Target Tyr88 stood out at this site: a large aromatic ring with a polar hydroxyl at its tip, set in a helix beside Leu84, Val85 and Ile89. Further along the surface lay Trp11, Phe27 and Leu31, with His24 and Glu23 forming a more polar edge. The target was an adhesin biosynthesis transcription regulatory family protein from Escherichia coli, possibly one domain of it. Every structure and every binding outcome on this page was computed, not measured.

Target sequence: MVYNEIKTLPWDYYDRAGSMSHEHFMFLISLSAINSKKVIHALEGYFVHGLSRKEICMQYDISQGYLSISLRKIKKVNHAISNLVHFYIKASCKDVDNLT

The binder was an 85-residue, three-helix minibinder. Its helices 1 and 3 faced the target. In helix 1, Ile9 packed on target Ile89, Phe13 on target Tyr88, and Met17 and Met20 on target Phe27. In helix 3, Ile67 packed on target Tyr88, while Lys81 reached the backbone of target Ile29, Ser32 and Ile34. This design was the first template; each mutant below was compared with the template of the moment.

Starting binder: SNEEVKEAIKELFAEFMPVMEEFVRELYKKKASKKEAEKFMKKAFKKLEKIAKKYEKKIKKKIMKNIVKAFKKILKKMLKKYLNQ

Structure prediction before any mutation:
Amino acid sequence: MVYNEIKTLPWDYYDRAGSMSHEHFMFLISLSAINSKKVIHALEGYFVHGLSRKEICMQYDISQGYLSISLRKIKKVNHAISNLVHFYIKASCKDVDNLT
Amino acid sequence: SNEEVKEAIKELFAEFMPVMEEFVRELYKKKASKKEAEKFMKKAFKKLEKIAKKYEKKIKKKIMKNIVKAFKKILKKMLKKYLNQ
Repeated sequence: MVYNEIKTLPWDYYDRAGSMSHEHFMFLISLSAINSKKVIHALEGYFVHGLSRKEICMQYDISQGYLSISLRKIKKVNHAISNLVHFYIKASCKDVDNLT
Repeated sequence: SNEEVKEAIKELFAEFMPVMEEFVRELYKKKASKKEAEKFMKKAFKKLEKIAKKYEKKIKKKIMKNIVKAFKKILKKMLKKYLNQ
């Protein structure tokens, strides 16, 4: 809760299936360590196209566990962006005012 | 007020996101060469700076500089990943 006090940021809603545009998804991929085309297509199926986890595991021949780890990697990148917004809001309101 | 500054930061980030997404689109849909990708990144830099000017009266100059620098660093990271594929 404390780290998520910045509500209504575009990225805090993106944990849900089908929540992303392709460009937003690829933005997160570009900041991640994920390089496998197979994994990228699987994750796109989830975040952009709203496929169920079961459908993705069947279509791309990956385990539920591997999918869960991969999904978490993208969620972490999105949360890092959200934390950046929160950091600058706090800095703007309190701690960078070193001009008298 | 603090609420006005908070909203300005949120709006600034919301306007920056289409710039980041356009950069991704330019890189991958056009299969950009290194020279083209660097040109697209510099175009994105200019767009971030133009957007930042819209908020310069609401966000202190020092903080704005740090935000723009952070987003430019993000763009450089995106370019590096693209070129290493």

## Glutamate in place of Ile9, alanine in place of Lys62 and Asn66

Engineered into the template together, glutamate in place of Ile9 and alanine in place of Lys62 and Asn66 were predicted to loosen binding greatly. The template was kept. Ile9 had packed on target Ile89, and Asn66 had made a backbone hydrogen bond to target Tyr88; Lys62 had no steady contact. The mutant gave no reliable bound model, so its new contacts could not be read. A charge placed against greasy Ile89 probably contributed, but the three changes were not separated.

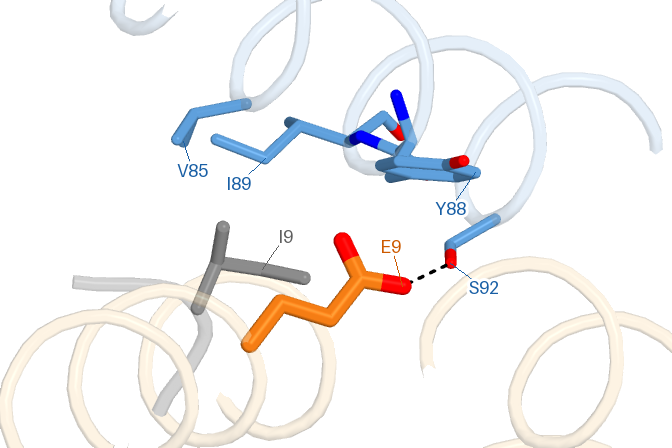
Glutamate in place of binder Ile9, near target Val85, Tyr88, Ile89 and Ser92; old side chain gray, new one orange, target residues blue. Only one of the repeated predictions is pictured each time, with dashes for its possible hydrogen bonds; the discussion ignores those that don't recur across predictions.

## Methionine in place of Glu21

Introducing methionine in place of Glu21, in helix 1, was predicted to raise binding to the target. The mutant became the template. Glu21 had packed on target Glu23 and hydrogen-bonded to target His24; Met21 gave up that bond and packed on His24 instead. Binder Asn66 also gained a hydrogen bond to target Tyr88. The likely benefit was removing a negative charge from beside the target's own negative Glu23.

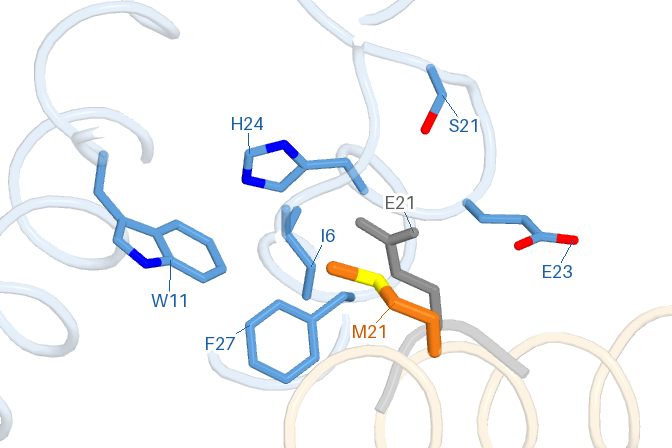
Methionine in place of binder Glu21, with target Ile6, Trp11, Ser21, Glu23, His24 and Phe27.

## Lysine in place of Asn2

The mutant with lysine in place of Asn2, near the start of helix 1, was predicted to bind the target less tightly than the template, which stayed as it was. Locally the change looked favorable: Lys2 still packed on target Cys93 and Val96, and a salt bridge to target Asp97 replaced a hydrogen bond. Elsewhere, binder Asn66 lost its contacts with target Tyr88, and Val24 moved from target Phe27 to Ser30. Those distant losses may have outweighed the new salt bridge.

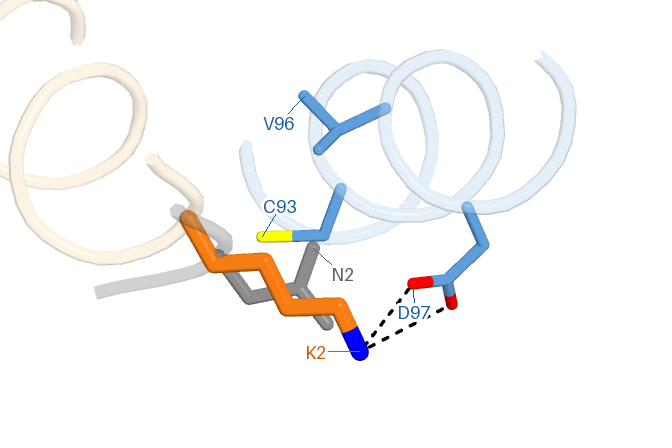
Lysine in place of binder Asn2, with target Cys93, Val96 and Asp97.

## Leucine in place of Val24, serine in place of Lys60, aspartate in place of Ala70

Engineered into the template, leucine in place of Val24, serine in place of Lys60 and aspartate in place of Ala70 were together predicted to tighten binding. All three were carried forward. Leu24, in helix 1, packed on target Phe27 and Ser30, where Val24 had met Met26 and Phe27. In a loop, Ser60 nearly lost the contact Lys60 had made with target Asp95. In helix 3, Asp70 packed on target Leu84 and hydrogen-bonded to Tyr88, which Ala70 had only grazed. That new polar contact was a plausible source of the gain, though no mutant isolated it.

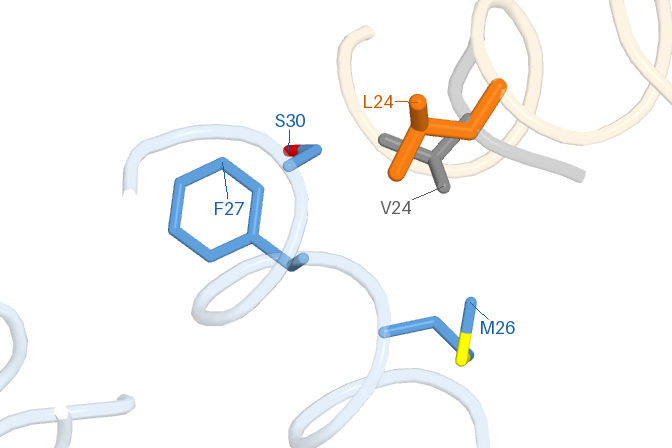
Leucine in place of binder Val24, with target Met26, Phe27 and Ser30.

## Valine in place of Ile63, tryptophan in place of Ile67, isoleucine in place of Met78

Introducing valine in place of Ile63, tryptophan in place of Ile67 and isoleucine in place of Met78, all in helix 3, was predicted to lower binding by a large margin. The template did not change. Ile63 had packed on target Tyr88, Ala91, Ser92 and Asp95, Ile67 on Tyr88, and Met78 on Phe27 and Leu31. No dependable bound model came back. Bulky tryptophan may have been too large for the space beside Tyr88, but the group left the cause open.

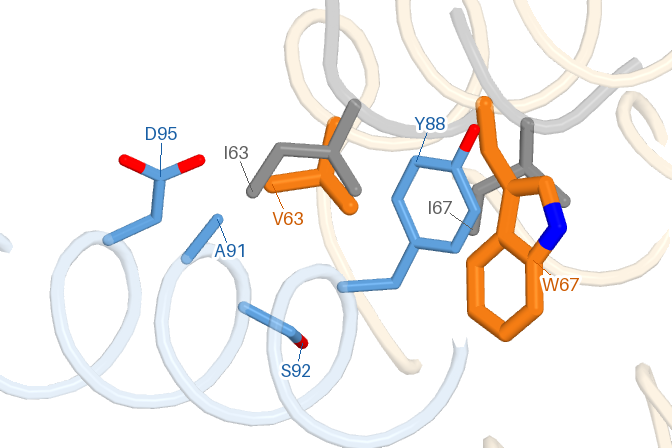
Valine in place of binder Ile63 and tryptophan in place of Ile67, with target Tyr88, Ala91, Ser92 and Asp95.

## Glycine in place of Met20 and Asn66, isoleucine in place of Met78

The mutant with glycine in place of Met20 and Asn66 and isoleucine in place of Met78 was predicted to bind the target more tightly than the template, and it became the new one. Met20 had packed on target Phe27; Gly20 hardly met it. Gly66 kept the backbone hydrogen bond to target Tyr88 but lost the side-chain packing. Ile78 held target Phe27 and Leu31 and added Ser30. Met21 regained target His24, and Leu24 picked up Met26. Less crowding around Phe27 may have let these neighbors settle, but the three changes shared the result.

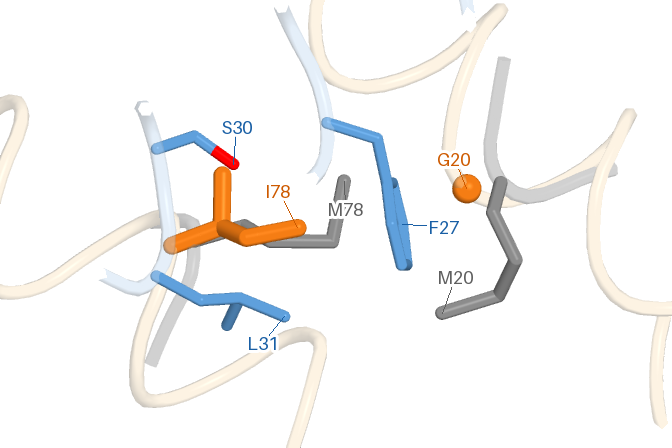
Isoleucine in place of binder Met78 and glycine in place of Met20, with target Phe27, Ser30 and Leu31.

## Tyrosine in place of Ile9

Engineered into the template, tyrosine in place of Ile9 was predicted to loosen binding greatly, and the template stood. Ile9 had packed on target Tyr88 and Ile89 from helix 1. The tyrosine mutant gave no bound model firm enough to show what replaced those contacts. Since this was a single change, the predicted loss belonged to position 9 itself; the larger, more polar side chain probably fitted poorly there.

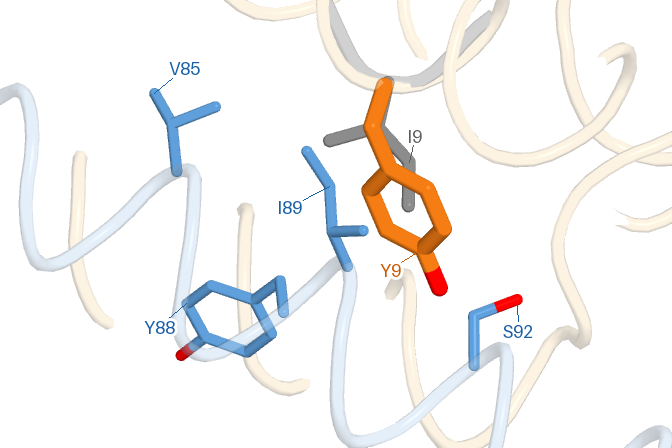
Tyrosine in place of binder Ile9, with target Val85, Tyr88, Ile89 and Ser92.

## Glutamate in place of Lys6, isoleucine in place of Lys10, glycine in place of Lys54

Introducing glutamate in place of Lys6, isoleucine in place of Lys10 and glycine in place of Lys54 was predicted to leave binding about where it was. None was carried forward. Glu6 kept Lys6's packing on target Ile89 and added target Lys7, an opposite charge. Ile10 packed on target Leu9 and Ile89, just as Lys10 had. Position 54, in helix 2, had no steady contact before or after. With the old contacts largely preserved, the small effect was unsurprising.

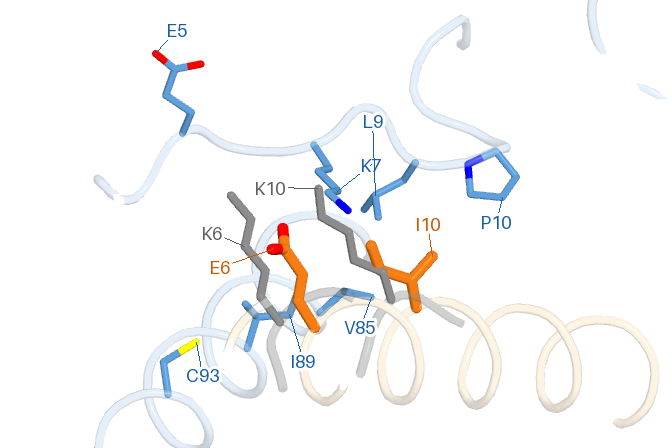
Isoleucine in place of binder Lys10 and glutamate in place of Lys6, with target Glu5, Lys7, Leu9, Pro10, Val85, Ile89 and Cys93.

## Glycine in place of Glu4, proline in place of Glu7, aspartate in place of Glu11

The mutant with glycine in place of Glu4, proline in place of Glu7 and aspartate in place of Glu11 was predicted to bind about as tightly as the template, which was retained. All three positions were in helix 1, and none touched the target steadily before or after. Proline often disturbs helices, yet no clear cost appeared here. The absence of contacts probably explained the flat result.

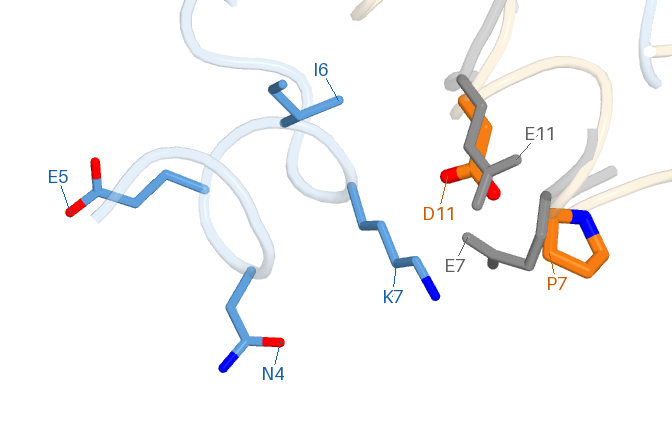
Aspartate in place of binder Glu11 and proline in place of Glu7, with target Asn4, Glu5, Ile6 and Lys7.

## Glutamate in place of Gly66

Engineered into the template, glutamate in place of Gly66 was predicted to loosen binding, so glycine stayed. Both residues made the backbone hydrogen bond to target Tyr88 from helix 3, and Glu66 packed on the same tyrosine as well. On contacts alone the mutant looked no poorer, so they did not explain the loss.

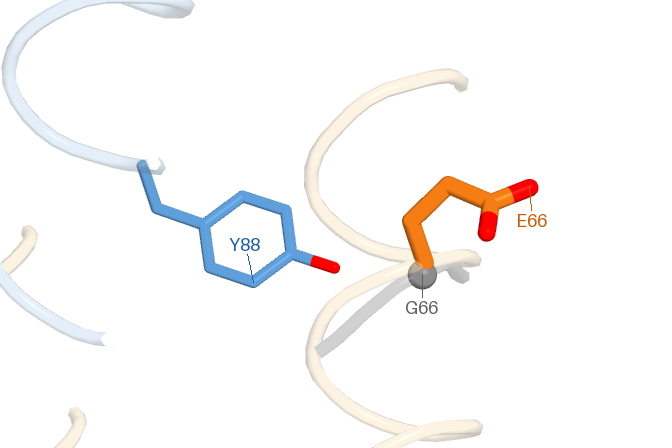
Glutamate in place of binder Gly66, with target Tyr88.

## Asparagine in place of Asp70, leucine in place of Phe71, serine in place of Lys77

Introducing asparagine in place of Asp70, leucine in place of Phe71 and serine in place of Lys77 was predicted to lower binding severely. The template kept all three original residues. Asp70 had packed on target Leu84 and Tyr88 and hydrogen-bonded to Tyr88. Phe71 had only grazed target Phe27, and Lys77 only Ser30 and Leu31. The mutant's bound model was too uncertain to read. Losing the charge of Asp70 may have mattered most, since it had the fullest contacts, but the changes were never tried apart.

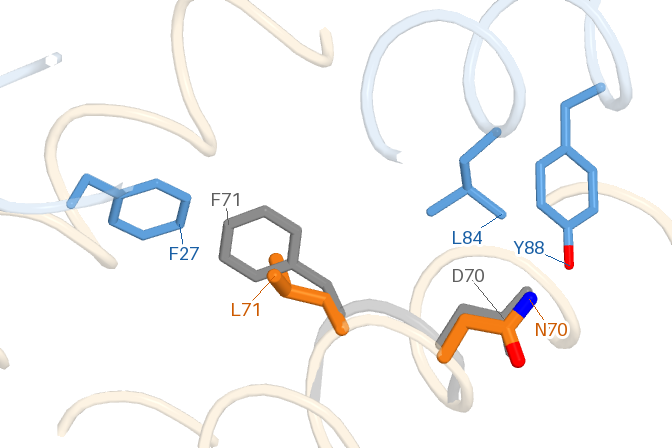
Asparagine in place of binder Asp70 and leucine in place of Phe71, laid onto the earlier design's pose, with target Phe27, Leu84 and Tyr88.

## Glutamate in place of Lys6

The mutant with glutamate in place of Lys6, now alone, was predicted to bind about as tightly as the template, and lysine was kept. Both side chains packed on target Ile89 from helix 1. Reversing the charge therefore seemed to matter little here, probably because the shared contact was with a nonpolar residue.

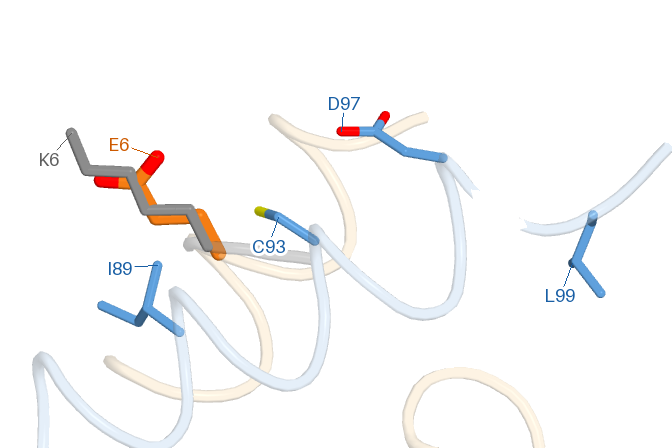
Glutamate in place of binder Lys6, with target Ile89, Cys93, Asp97 and Leu99.

## Leucine in place of Phe13 and Met21, phenylalanine in place of Leu24

Engineered into the template, leucine in place of Phe13 and Met21 and phenylalanine in place of Leu24 were predicted to loosen binding by a wide margin. The template was unchanged. Phe13 had packed on target Trp11, Leu84, Val85 and Tyr88, Met21 on Glu23, His24 and Phe27, and Leu24 on Met26 and Ser30. No trustworthy arrangement emerged for the mutant. Losing the aromatic ring of Phe13 was a likely contributor, though all three positions had touched the target.

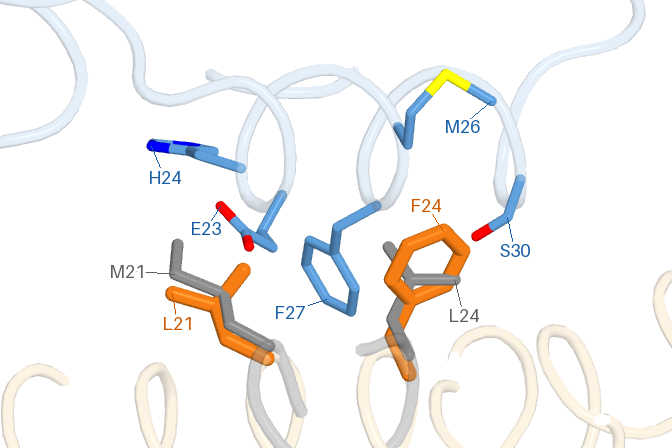
Leucine in place of binder Met21 and phenylalanine in place of Leu24, with target Glu23, His24, Met26, Phe27 and Ser30.

## Tyrosine in place of Leu24 and Ile63, valine in place of Ile78

Introducing tyrosine in place of Leu24 and Ile63 and valine in place of Ile78 was predicted to leave binding about the same, so the template remained. Tyr24 kept target Met26 and Ser30. Tyr63 kept Tyr88 and Ala91, then added Ser92, Asp95 and hydrogen bonds to Asp95 and to the backbone of Ala91. Val78 lost only target Ser30, and Lys62 gained a salt bridge to target Asp95. The extra polar contacts brought no clear predicted gain, perhaps because burying polar groups has its own cost.

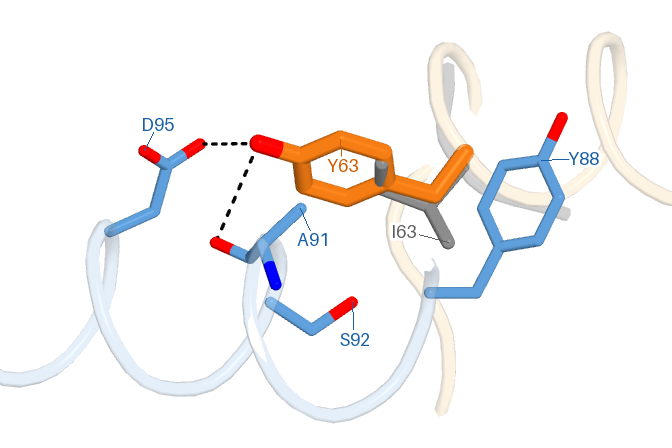
Tyrosine in place of binder Ile63, with target Tyr88, Ala91, Ser92 and Asp95.

## Aspartate in place of Ser33, glutamine in place of Glu36, leucine in place of Met64

The mutant with aspartate in place of Ser33, glutamine in place of Glu36 and leucine in place of Met64 was predicted to bind about as tightly as the template, which was kept. These positions, in a loop, helix 2 and helix 3, had no steady target contact in either version. Their distance from the interface probably accounted for the small effect.

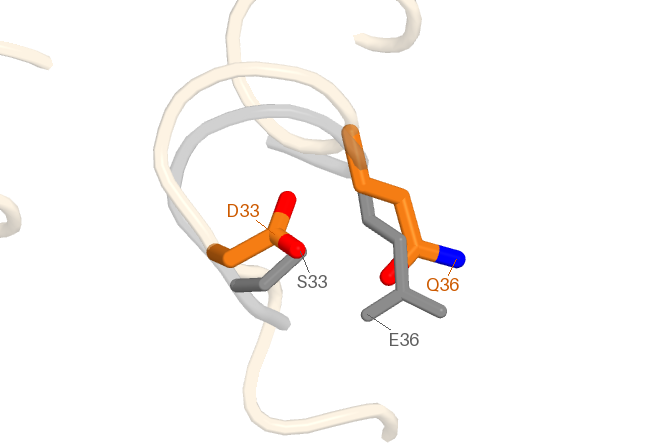
Aspartate in place of binder Ser33 and glutamine in place of Glu36, with no target residue close enough to draw.

## Aspartate in place of Glu11, valine in place of Met17, tyrosine in place of Gln85

Engineered into the template, aspartate in place of Glu11, valine in place of Met17 and tyrosine in place of Gln85 were predicted to loosen binding greatly. All three were dropped. Met17 had packed on target Trp11 and Phe27; Val17 merely brushed Pro10 and Phe27. Position 11 touched nothing steadily, and position 85 made only slight contacts either way. The shorter valine was the likeliest culprit, though it was not tested alone.

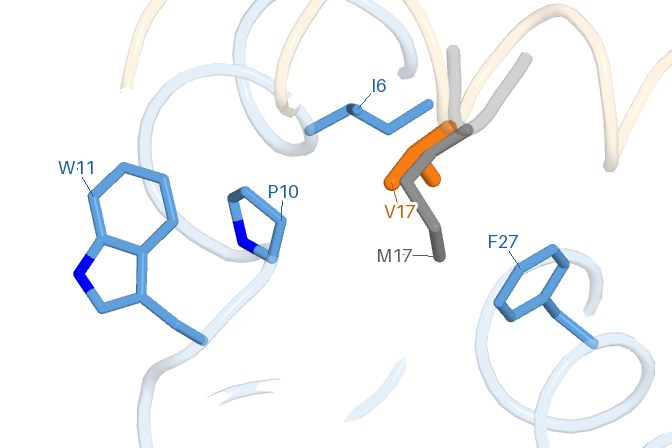
Valine in place of binder Met17, with target Ile6, Pro10, Trp11 and Phe27.

## Methionine in place of Leu24, valine in place of Ile67, glycine in place of Lys81

Introducing methionine in place of Leu24, valine in place of Ile67 and glycine in place of Lys81 was predicted to lower binding by a large amount. The template held. Met24 kept target Met26 but exchanged Ser30 for Phe27, and Val67 still packed on Tyr88. Gly81 lost everything Lys81 had offered: packing on target Ser30 and side-chain hydrogen bonds to the backbone of Ile29, Ser32 and Ile34. That loss was the clearest candidate, because glycine has no side chain to replace them.

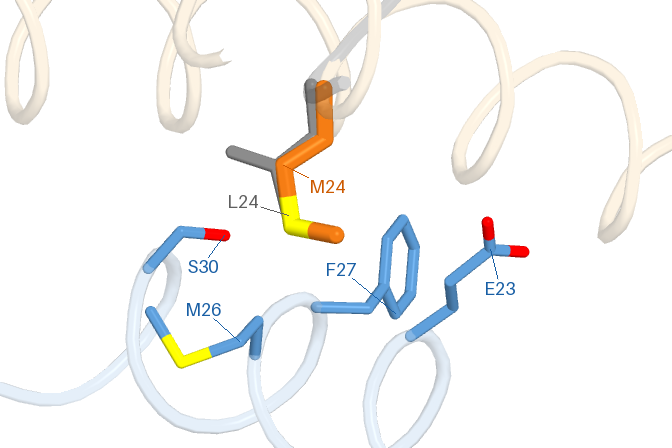
Methionine in place of binder Leu24, with target Glu23, Met26, Phe27 and Ser30.

## Isoleucine in place of Phe13, asparagine in place of Gly20, tyrosine in place of Lys58

The mutant with isoleucine in place of Phe13, asparagine in place of Gly20 and tyrosine in place of Lys58 was predicted to bind far less tightly than the template, which stayed. Phe13 had packed on target Trp11, Leu84, Val85 and Tyr88, Gly20 had just reached Phe27, and Lys58 had no steady contact. The mutant's pose could not be trusted. Loss of the aromatic ring at position 13 was again a reasonable suspect, but not an isolated one.

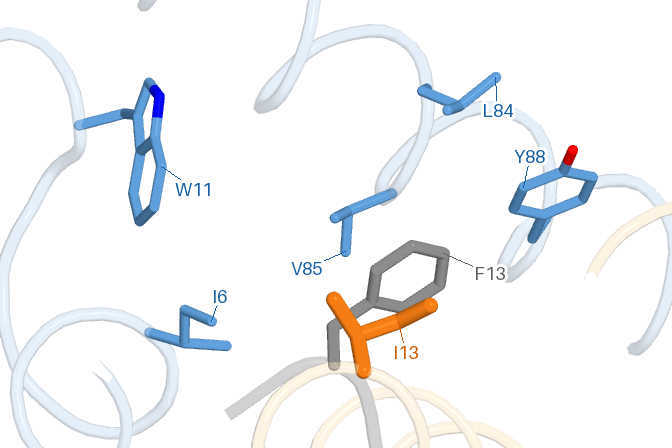
Isoleucine in place of binder Phe13, with target Ile6, Trp11, Leu84, Val85 and Tyr88.

## Glutamine in place of Asn2, methionine in place of Gly66, leucine in place of Lys81

Engineered into the template, glutamine in place of Asn2, methionine in place of Gly66 and leucine in place of Lys81 were predicted to loosen binding greatly, and none was adopted. Asn2 had packed on target Cys93, Gly66 had made its backbone hydrogen bond to Tyr88, and Lys81 had bonded to the backbone of Ile29, Ser32 and Ile34. The bound model was unreliable. Leucine cannot form lysine's side-chain hydrogen bonds, a probable part of the loss.

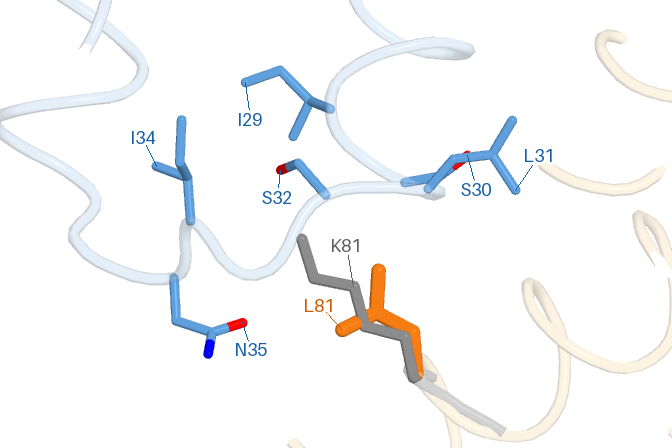
Leucine in place of binder Lys81, laid onto the earlier design's pose, with target Ile29, Ser30, Leu31, Ser32, Ile34 and Asn35.

## What this target wanted from a binder

The overall best was the template set by glycine at positions 20 and 66 with isoleucine at 78, which also carried Met21, Leu24, Ser60 and Asp70. It was predicted to bind far better than the starting design.

Final binder: SNEEVKEAIKELFAEFMPVGMEFLRELYKKKASKKEAEKFMKKAFKKLEKIAKKYEKKISKKIMKGIVKDFKKILKKILKKYLNQ

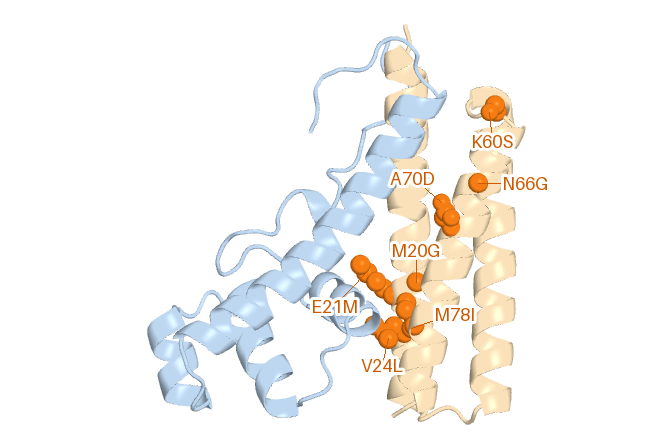
The whole final complex, target pale blue and binder pale orange, with side chains that differ from the start as orange spheres.

The predictions favored a greasy face on helix 1. Ile9 suited target Tyr88 and Ile89, and tyrosine there was costly on its own. Phe13 met Trp11, Leu84, Val85 and Tyr88; both aliphatic replacements sat in failing groups, so an aromatic was the safer choice. Met17 was best left alone, with less certainty. At position 21, uncharged methionine was favored over glutamate beside target Glu23.

On helix 3, glycine at position 66 was favored over glutamate, and Asp70 appeared useful for its hydrogen bond to target Tyr88. Lys81 looked worth keeping for its bonds to the target's backbone: both replacements came in groups that fared far worse. Position 78 accepted isoleucine or valine in groups that held up. Ile67 was better kept, since tryptophan and valine each appeared in failing groups.

The predictions advised against charge at position 9 and against lysine at position 2, even with its salt bridge. Position 6 tolerated either charge, and changes away from the interface did little. Added contacts alone were no guarantee of a better prediction.